# Designing an antibody against a DUF1806 family protein from Bacillaceae

Target sequence: MKPIQIEKVQEILETFENKDLYFHLETTSGAYAAQDKDKLAVGAYIRNGSIKFTNVKMAGSGPFRVGFKLNEGWMYAEGLTDYQLDDGRLLMAGHDSSGRLAVAVQLSYTPFD

Starting antibody Fv, numbered sequentially along each chain: VH: EVQLVESGGGLVQPGRSLRLSCAASGFTVSNYNMHWARQVPGKGLEWVSGIRPRRGKTEYADSVKGRFAMSRDNAKNSLYLEMNSLRTEDTALYYCAKAELTLKENLVIYLDVWGQGTTVTVSS VL: DIQMTQSPSSLSASVGDRVTITCRASQSIENSLSWYQQKPGKAPKLLINSASKLQSGVPPWFSGSGSGTDFTLTISSLQPEDFATYYCQQSDDYPFTFGQGTKVEIK

Backbone model:
Amino acid sequence: MKPIQIEKVQEILETFENKDLYFHLETTSGAYAAQDKDKLAVGAYIRNGSIKFTNVKMAGSGPFRVGFKLNEGWMYAEGLTDYQLDDGRLLMAGHDSSGRLAVAVQLSYTPFD
Amino acid sequence: EVQLVESGGGLVQPGRSLRLSCAASGFTVSNYNMHWARQVPGKGLEWVSGIRPRRGKTEYADSVKGRFAMSRDNAKNSLYLEMNSLRTEDTALYYCAKAELTLKENLVIYLDVWGQGTTVTVSS
Amino acid sequence: DIQMTQSPSSLSASVGDRVTITCRASQSIENSLSWYQQKPGKAPKLLINSASKLQSGVPPWFSGSGSGTDFTLTISSLQPEDFATYYCQQSDDYPFTFGQGTKVEIK
Repeated sequence: MKPIQIEKVQEILETFENKDLYFHLETTSGAYAAQDKDKLAVGAYIRNGSIKFTNVKMAGSGPFRVGFKLNEGWMYAEGLTDYQLDDGRLLMAGHDSSGRLAVAVQLSYTPFD
Repeated sequence: EVQLVESGGGLVQPGRSLRLSCAASGFTVSNYNMHWARQVPGKGLEWVSGIRPRRGKTEYADSVKGRFAMSRDNAKNSLYLEMNSLRTEDTALYYCAKAELTLKENLVIYLDVWGQGTTVTVSS
Repeated sequence: DIQMTQSPSSLSASVGDRVTITCRASQSIENSLSWYQQKPGKAPKLLINSASKLQSGVPPWFSGSGSGTDFTLTISSLQPEDFATYYCQQSDDYPFTFGQGTKVEIK
């Protein structure tokens, strides 16, 4: 994982526009839920979803946020700090103050295992 | 079959303007990173500018930033370089190039097809 | 801006010699490096992308290596047609700077 360089990741994200893709979108309530005994640790995820977006925008100065324009809506993730390319698959992730994974977005041309 | 043909070079005086053209065939220019590079006679290559696919964000070398403007005409499948406030150090052979990219462990952009160039001479 | 320094500026070698050209980046560019060959009066020709990936149609006696800041183009057995000037270029960050070039002359 490398720290997000916003202009570089934006250029990478644009290469995926108008392509038929598989994606993961994963979130968790992270460190704040774990620090508060009255809150449950919760997560939500989509794995191997299908996506085709016409426009993508990353914004912020750290942590970053990304929006993907769909035909009838948006996909959105924030709290992103790091990214990785692995054989053409893009992973973007964010961690809480304790270093635990709080958000992940992955894009791939092929299905995930 | 994939070809790039530059034109519009010539002799101009310092401070004047010139527009270079690059006609592309065998591919759609709006789908690729497209670039200009130049070479002073007897010297090395210098990257000048680039334009990204589709949305057309442009980037420039520091030596030309604010004076040169790169653009694309998708209907004519052509690229342009508007060169303003020309200086003698802008004298060079100007190449148009098509880029490809790879996304293995890093985004790598490389210039896989080049035109033959058009000569710009800036002289009093 | 990322500066690219090639070494040597020129060299003379005999047919069959092993030729090594180096390129150093002023900061890490990972593998975002390409090598070009230019013969007199001709446009540059792409040889290698991603530091080590040989382009289709490029002779197998060309190879590239390196990552980070130090890169090498190797011609394992110099042929008469390899008499040219060679350039490295980084594409890690804009502007995409070239090295100053290495002229290879045959003795």

The structures and every effect on binding described here are computed predictions, not measurements.

## Round 1: What does H:Leu101Tyr do?

Prediction: Computed binding goes up, and this becomes the baseline. Position 101 is in CDR-H3 (H: and L: mark the antibody's heavy and light chains, while target residues have no prefix). Both leucine and tyrosine rest against Thr15 on a target helix. The partner is unchanged, but the flat ring may cover it better.

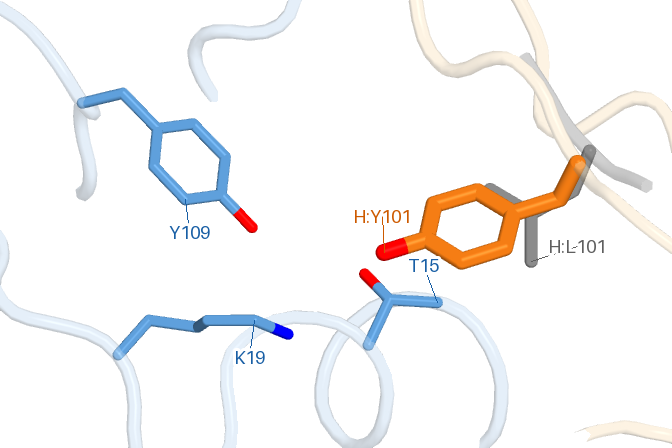
H:Leu101Tyr near Thr15 and Lys19, with the old side chain in gray, the new one in orange and target residues in blue. These views use one predicted model apiece and draw its polar contacts as dashes; a bond that most other predictions lack is treated as absent in the text.

## Round 2: How do H:Leu103Gly, H:Leu107Phe and L:Asp92Glu fare together?

Prediction: Computed binding goes down sharply. In CDR-H3, H:Leu103 nestles against Ile12, Phe16 and Leu85 and makes a backbone hydrogen bond with Gly88. Glycine gives up that packing and the bond. H:Phe107 keeps leucine's contacts with Glu11 and Ile12 and adds Thr15, while L:Glu92 in CDR-L3 preserves a salt bridge to Lys8. The uncovered hydrophobic patch is the likeliest cause, though no mutation is tested alone.

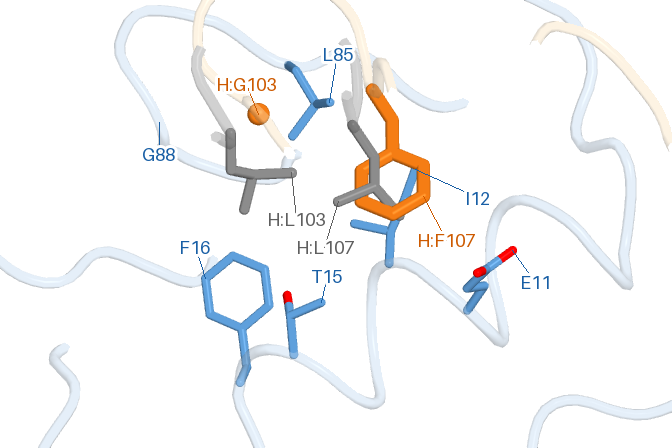
H:Leu107Phe and H:Leu103Gly beside Glu11, Ile12, Phe16 and Leu85.

## Round 3: What about H:Leu103Ile, H:Glu105Asp and H:Asn106Tyr?

Prediction: This CDR-H3 trio sends computed binding far down. Isoleucine still meets Phe16 and Leu85 but loses Ile12 and the Gly88 bond. H:Asp105, like the glutamate, bonds to the Asp87 backbone while sitting near the like-charged Asp86, and H:Tyr106 only grazes the target. Branching close to the backbone may make isoleucine a poorer fit.

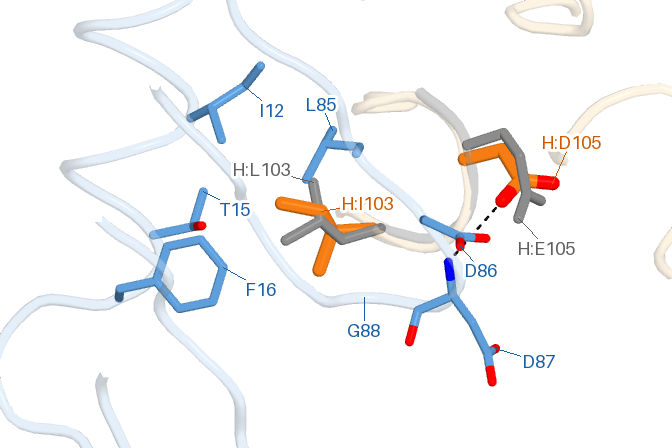
H:Leu103Ile and H:Glu105Asp near Phe16, Leu85, Asp86 and Asp87.

## Round 4: What happens with H:Arg52His?

Prediction: Computed binding goes down steeply. This CDR-H2 arginine lies against Glu11 and forms a salt bridge with it. Histidine, shorter and mostly neutral, keeps the contact without the bridge, and L:Tyr94 stops packing on Glu11 too. The charge pairing appears to matter.

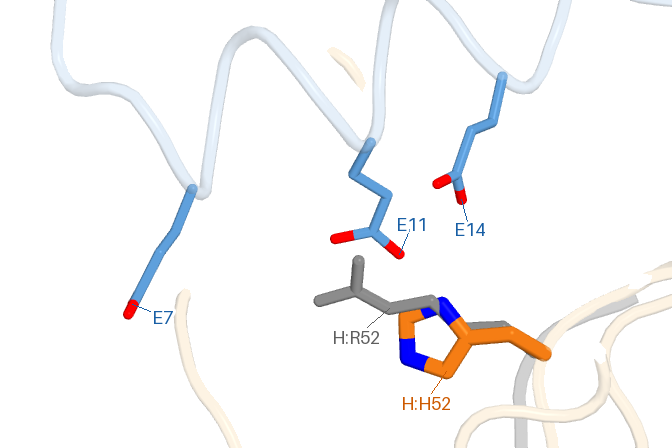
H:Arg52His with Glu7, Glu11 and Glu14.

## Round 5: Does H:Leu107Tyr change anything?

Prediction: Computed binding holds about level, and the baseline stays. Tyrosine retains the packing on Glu11 and Ile12, reaches Thr15 and adds a hydrogen bond to Glu11. Meanwhile, H:Lys104 and H:Glu105 lose their salt bridge and hydrogen bond, respectively, to Asp87. The gains and losses may cancel.

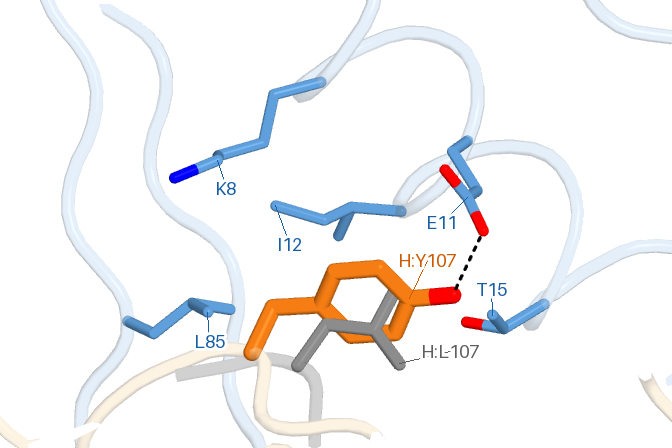
H:Leu107Tyr among Glu11, Ile12 and Thr15.

## Round 6: What is the effect of H:Tyr110Phe?

Prediction: Computed binding is essentially unchanged, so tyrosine stays. Neither ring makes lasting contact with the target from this CDR-H3 position, which probably explains why the hydroxyl matters little.

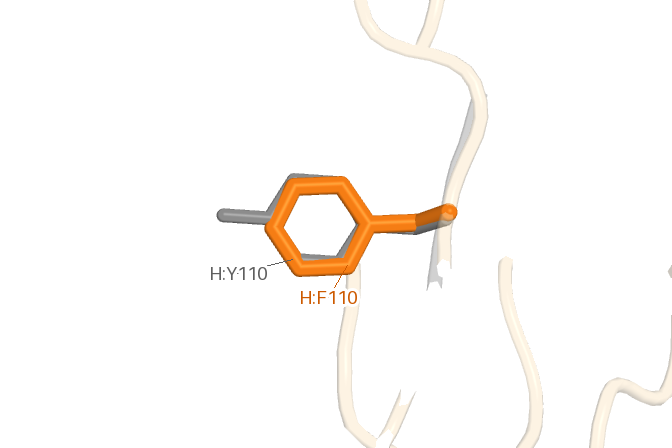
H:Tyr110Phe, with no target residue near enough to show.

## Round 7: Where do H:Lys104Met, H:Leu107Val and L:Asp92Tyr lead?

Prediction: Computed binding goes down heavily. The mutations remove the charges that pair H:Lys104 with Asp87 and L:Asp92 with Lys8, and shorten the side chain resting on Ile12. No reliable bound arrangement emerges, so the new contacts are unknown and no single mutation can be blamed.

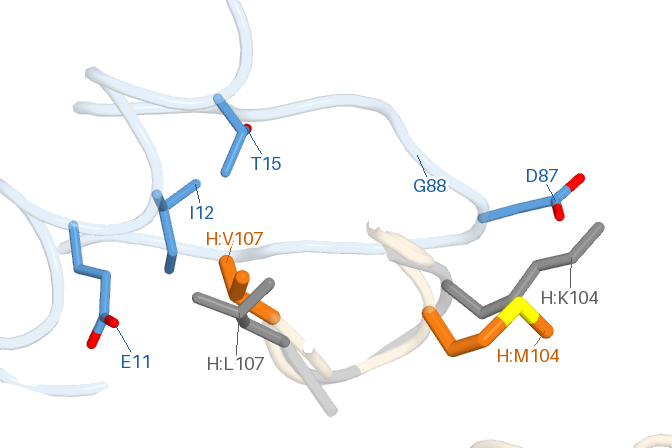
H:Lys104Met and H:Leu107Val near Glu11, Ile12 and Asp87.

## Round 8: How does H:Tyr101Met compare?

Prediction: There is a large drop in computed binding. Methionine still touches Thr15, so the contacts do not explain it. With leucine also trailing tyrosine, the site may prefer a rigid ring to a flexible chain.

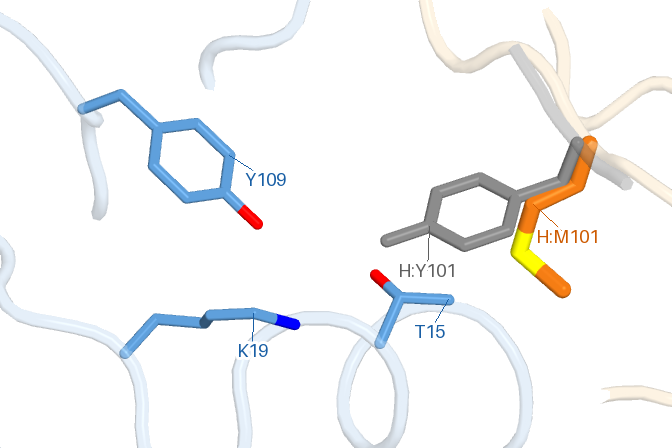
H:Tyr101Met beside Thr15 and Lys19.

## Round 9: What comes of H:Leu107Lys?

Prediction: Computed binding goes far down, and the model cannot place the antibody with confidence. Lysine might seem a natural partner for Glu11, but this position also covers Ile12. Leucine and tyrosine both work here, which suggests that burying a charge against that hydrophobic side chain is costly.

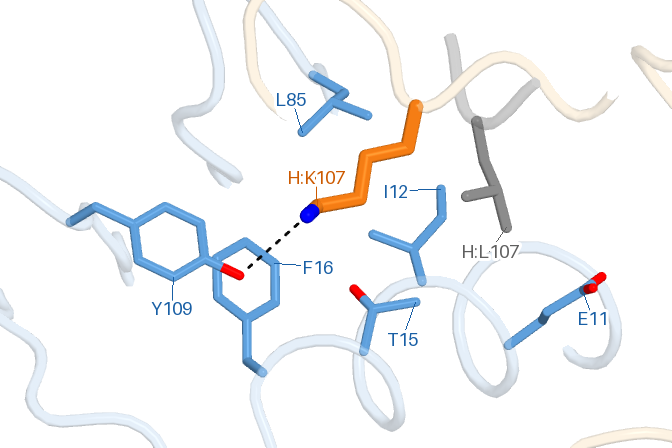
H:Leu107Lys with Glu11, Ile12 and Leu85.

## Round 10: What if H:Arg52Lys, H:Lys104Leu and H:Ile109Asn are combined?

Prediction: Computed binding goes down a long way. Lysine keeps the charge at H:52 but lacks arginine's broad, flat tip, and leucine cannot form a salt bridge with Asp87. H:Ile109, in CDR-H3, only brushes Glu11 to begin with. The modelled complex is too uncertain to show which change matters.

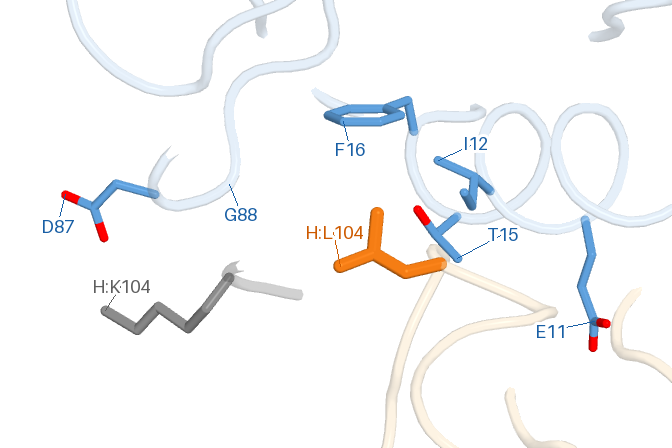
H:Lys104Leu, overlaid on the baseline's pose, near Asp87 and Gly88.

## Round 11: What do H:Pro53Arg, L:Asn31Asp and L:Tyr94Arg bring?

Prediction: Computed binding goes up, and all three enter the baseline. In CDR-H2, H:Arg53 hydrogen bonds to the Glu14 backbone, where proline had no steady contact. In CDR-L3, L:Arg94 replaces tyrosine's packing and hydrogen bond on Glu11 with a salt bridge. CDR-L1 position 31 stays out of steady contact.

Elsewhere, H:Asn106 gains a hydrogen bond to Lys8, H:Arg54 shifts its backbone partner from Glu14 to Thr54, H:Arg55 stops packing on Glu14, and H:Lys104 loses its Asp87 salt bridge. Extra positive charge plausibly suits this glutamate-rich surface, but the credit belongs to the set.

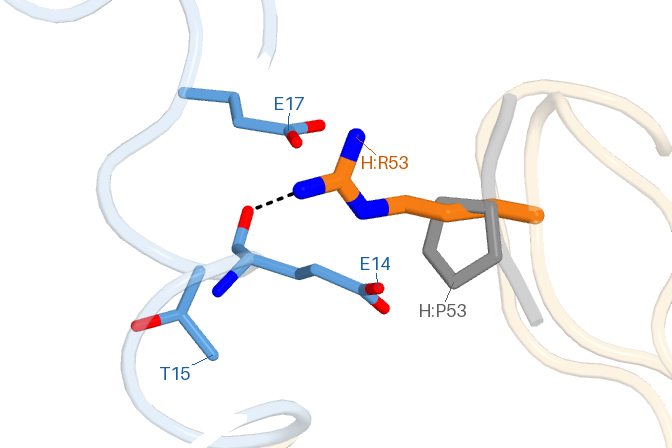
H:Pro53Arg near Glu14, Thr15 and Glu17.

## Round 12: How do H:Arg54Phe, H:Tyr101Met and H:Leu103Pro play out?

Prediction: Computed binding goes down. H:Phe54 leans on the target's Lys57, giving up arginine's links to Glu17 and Thr54. H:Met101 cannot make the hydrogen bond that tyrosine now offers the Thr15 backbone, and H:Pro103 loses Ile12 and the Gly88 bond. Any of these could contribute, and methionine has already fared poorly alone.

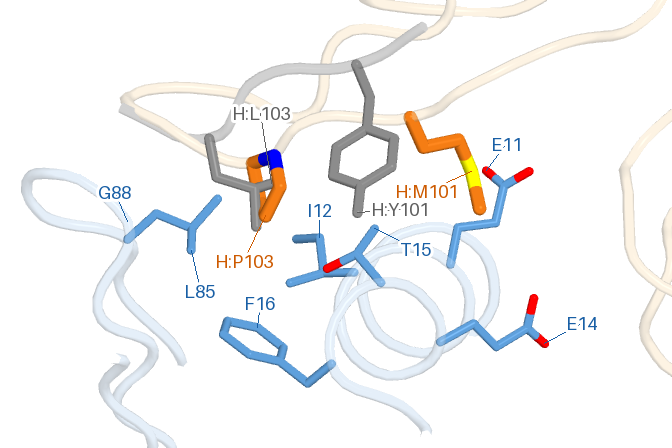
H:Leu103Pro and H:Tyr101Met around Ile12, Thr15, Phe16 and Leu85.

## Round 13: What does H:Arg52Tyr do?

Prediction: Down goes computed binding. Like histidine, tyrosine touches Glu11 without forming a salt bridge. Nearby, H:Arg54 lets go of Thr54 and H:Arg55 loses its bridge to Glu17. Arginine at H:52 seems to be useful even with L:Arg94 also pairing with Glu11.

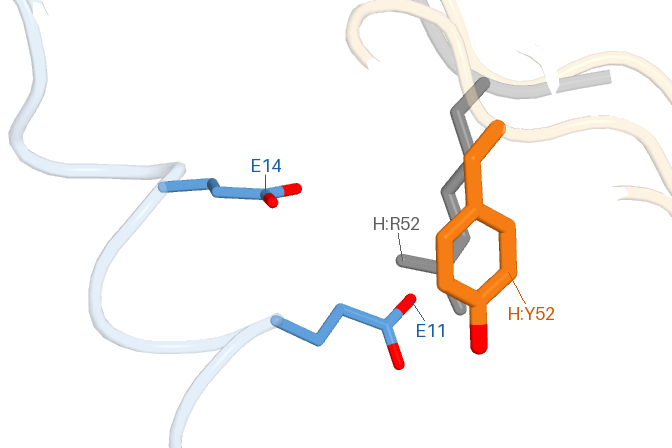
H:Arg52Tyr beside Glu11 and Glu14.

## Round 14: What follows from H:Arg53Lys, H:Tyr101Trp and H:Glu105Asp?

Prediction: Computed binding goes down with this set. Lysine loses arginine's hold on the Glu14 backbone, and tryptophan packs on Thr15 without tyrosine's hydrogen bond. H:105 remains peripheral. Keeping a charge or a ring may not be enough when the specific backbone bonds disappear.

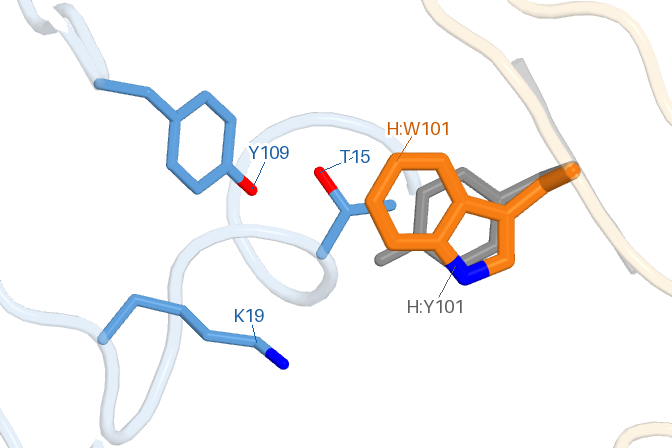
H:Tyr101Trp near Thr15 and Lys19.

## Round 15: How about H:Asn33Pro, H:Arg53Phe and H:Leu103Asn?

Prediction: These take computed binding down. In CDR-H1, proline drops asparagine's faint contact with Glu11, and H:Phe53 skims Glu14 without bonding. H:Asn103 keeps Leu85 and Gly88 and hydrogen bonds to Thr15, but leaves Ile12 and Phe16. The new polar contact probably cannot repay the combined losses.

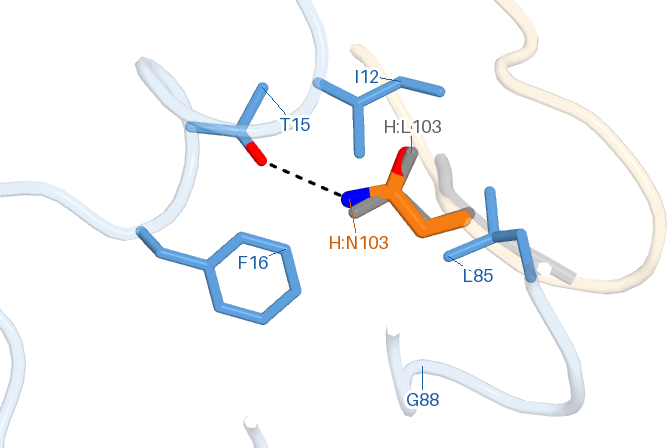
H:Leu103Asn with Ile12, Thr15, Phe16 and Leu85.

## Round 16: What does H:Leu107Tyr do on the current baseline?

Prediction: Computed binding hardly moves, and leucine stays. Tyrosine again keeps the packing and adds a hydrogen bond to Glu11. H:Lys104 regains its Asp87 salt bridge, while H:Asn106 loses Lys8. Covering Glu11 and Ile12 seems to count for more than the extra bond.

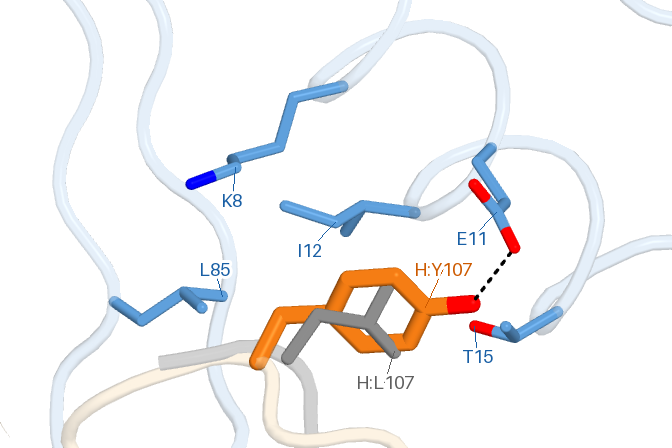
H:Leu107Tyr near Lys8, Glu11 and Ile12.

## Round 17: What is the result of H:Leu103Ser?

Prediction: Computed binding goes down sharply. Small, polar serine loses the packing on Ile12, Phe16 and Leu85, along with the Gly88 bond. Because it is the only mutation, this is the clearest sign that the patch needs a well-fitted hydrophobic side chain.

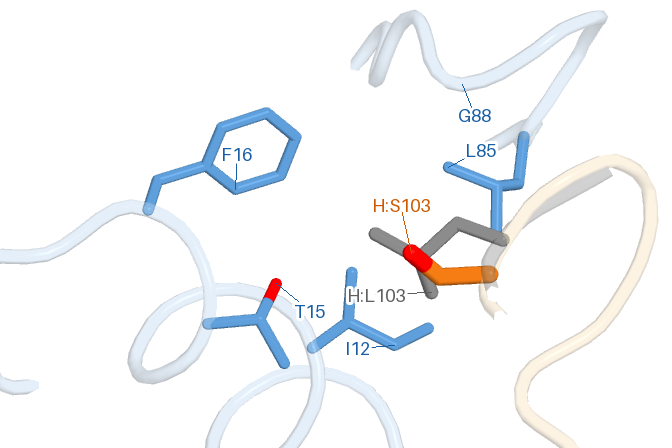
H:Leu103Ser beside Ile12, Phe16, Leu85 and Gly88.

## The resulting design

The best design carries H:Leu101Tyr, H:Pro53Arg, L:Asn31Asp and L:Tyr94Arg. Its predicted binding is far better than the starting antibody's, and its interface is modelled with confidence.

Final sequence: VH: EVQLVESGGGLVQPGRSLRLSCAASGFTVSNYNMHWARQVPGKGLEWVSGIRRRRGKTEYADSVKGRFAMSRDNAKNSLYLEMNSLRTEDTALYYCAKAEYTLKENLVIYLDVWGQGTTVTVSS VL: DIQMTQSPSSLSASVGDRVTITCRASQSIEDSLSWYQQKPGKAPKLLINSASKLQSGVPPWFSGSGSGTDFTLTISSLQPEDFATYYCQQSDDRPFTFGQGTKVEIK

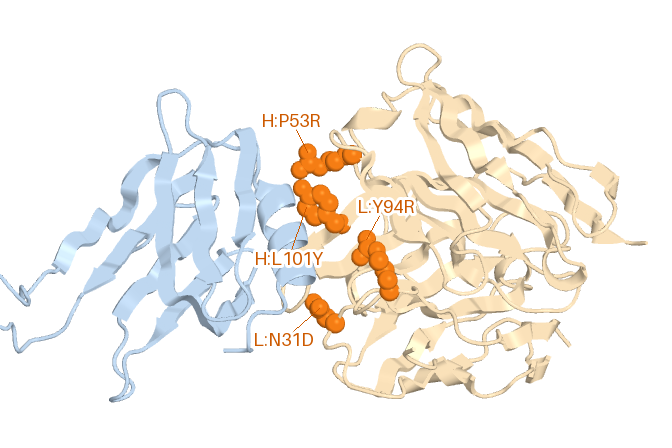
The final complex, with the target in pale blue, the antibody in pale orange and the mutated side chains as orange spheres.

## What this target wants from a binder

The predictions favor hydrophobic packing from CDR-H3: leucine at H:103 against Ile12, Phe16 and Leu85, leucine or tyrosine at H:107 over Glu11 and Ile12, and tyrosine at H:101 on Thr15. Backbone hydrogen bonds from H:103 and H:104 tie this loop to Gly88 and Asp87.

Around that core, they favor complementary charges. Arginine at H:52, paired with Glu11, has the strongest support, while H:Arg53 at Glu14 and L:Arg94 at Glu11 come from a jointly favorable set. H:Arg54 and H:Arg55 meet Glu17, H:Lys57 meets Glu7, and L:Glu30 and L:Asp92 pair with Lys2 and Lys8, although none of these is tested alone.

The predictions argue against a small or polar side chain at H:103, lysine at H:107, methionine at H:101, and trading the charge at H:52 for a neutral ring.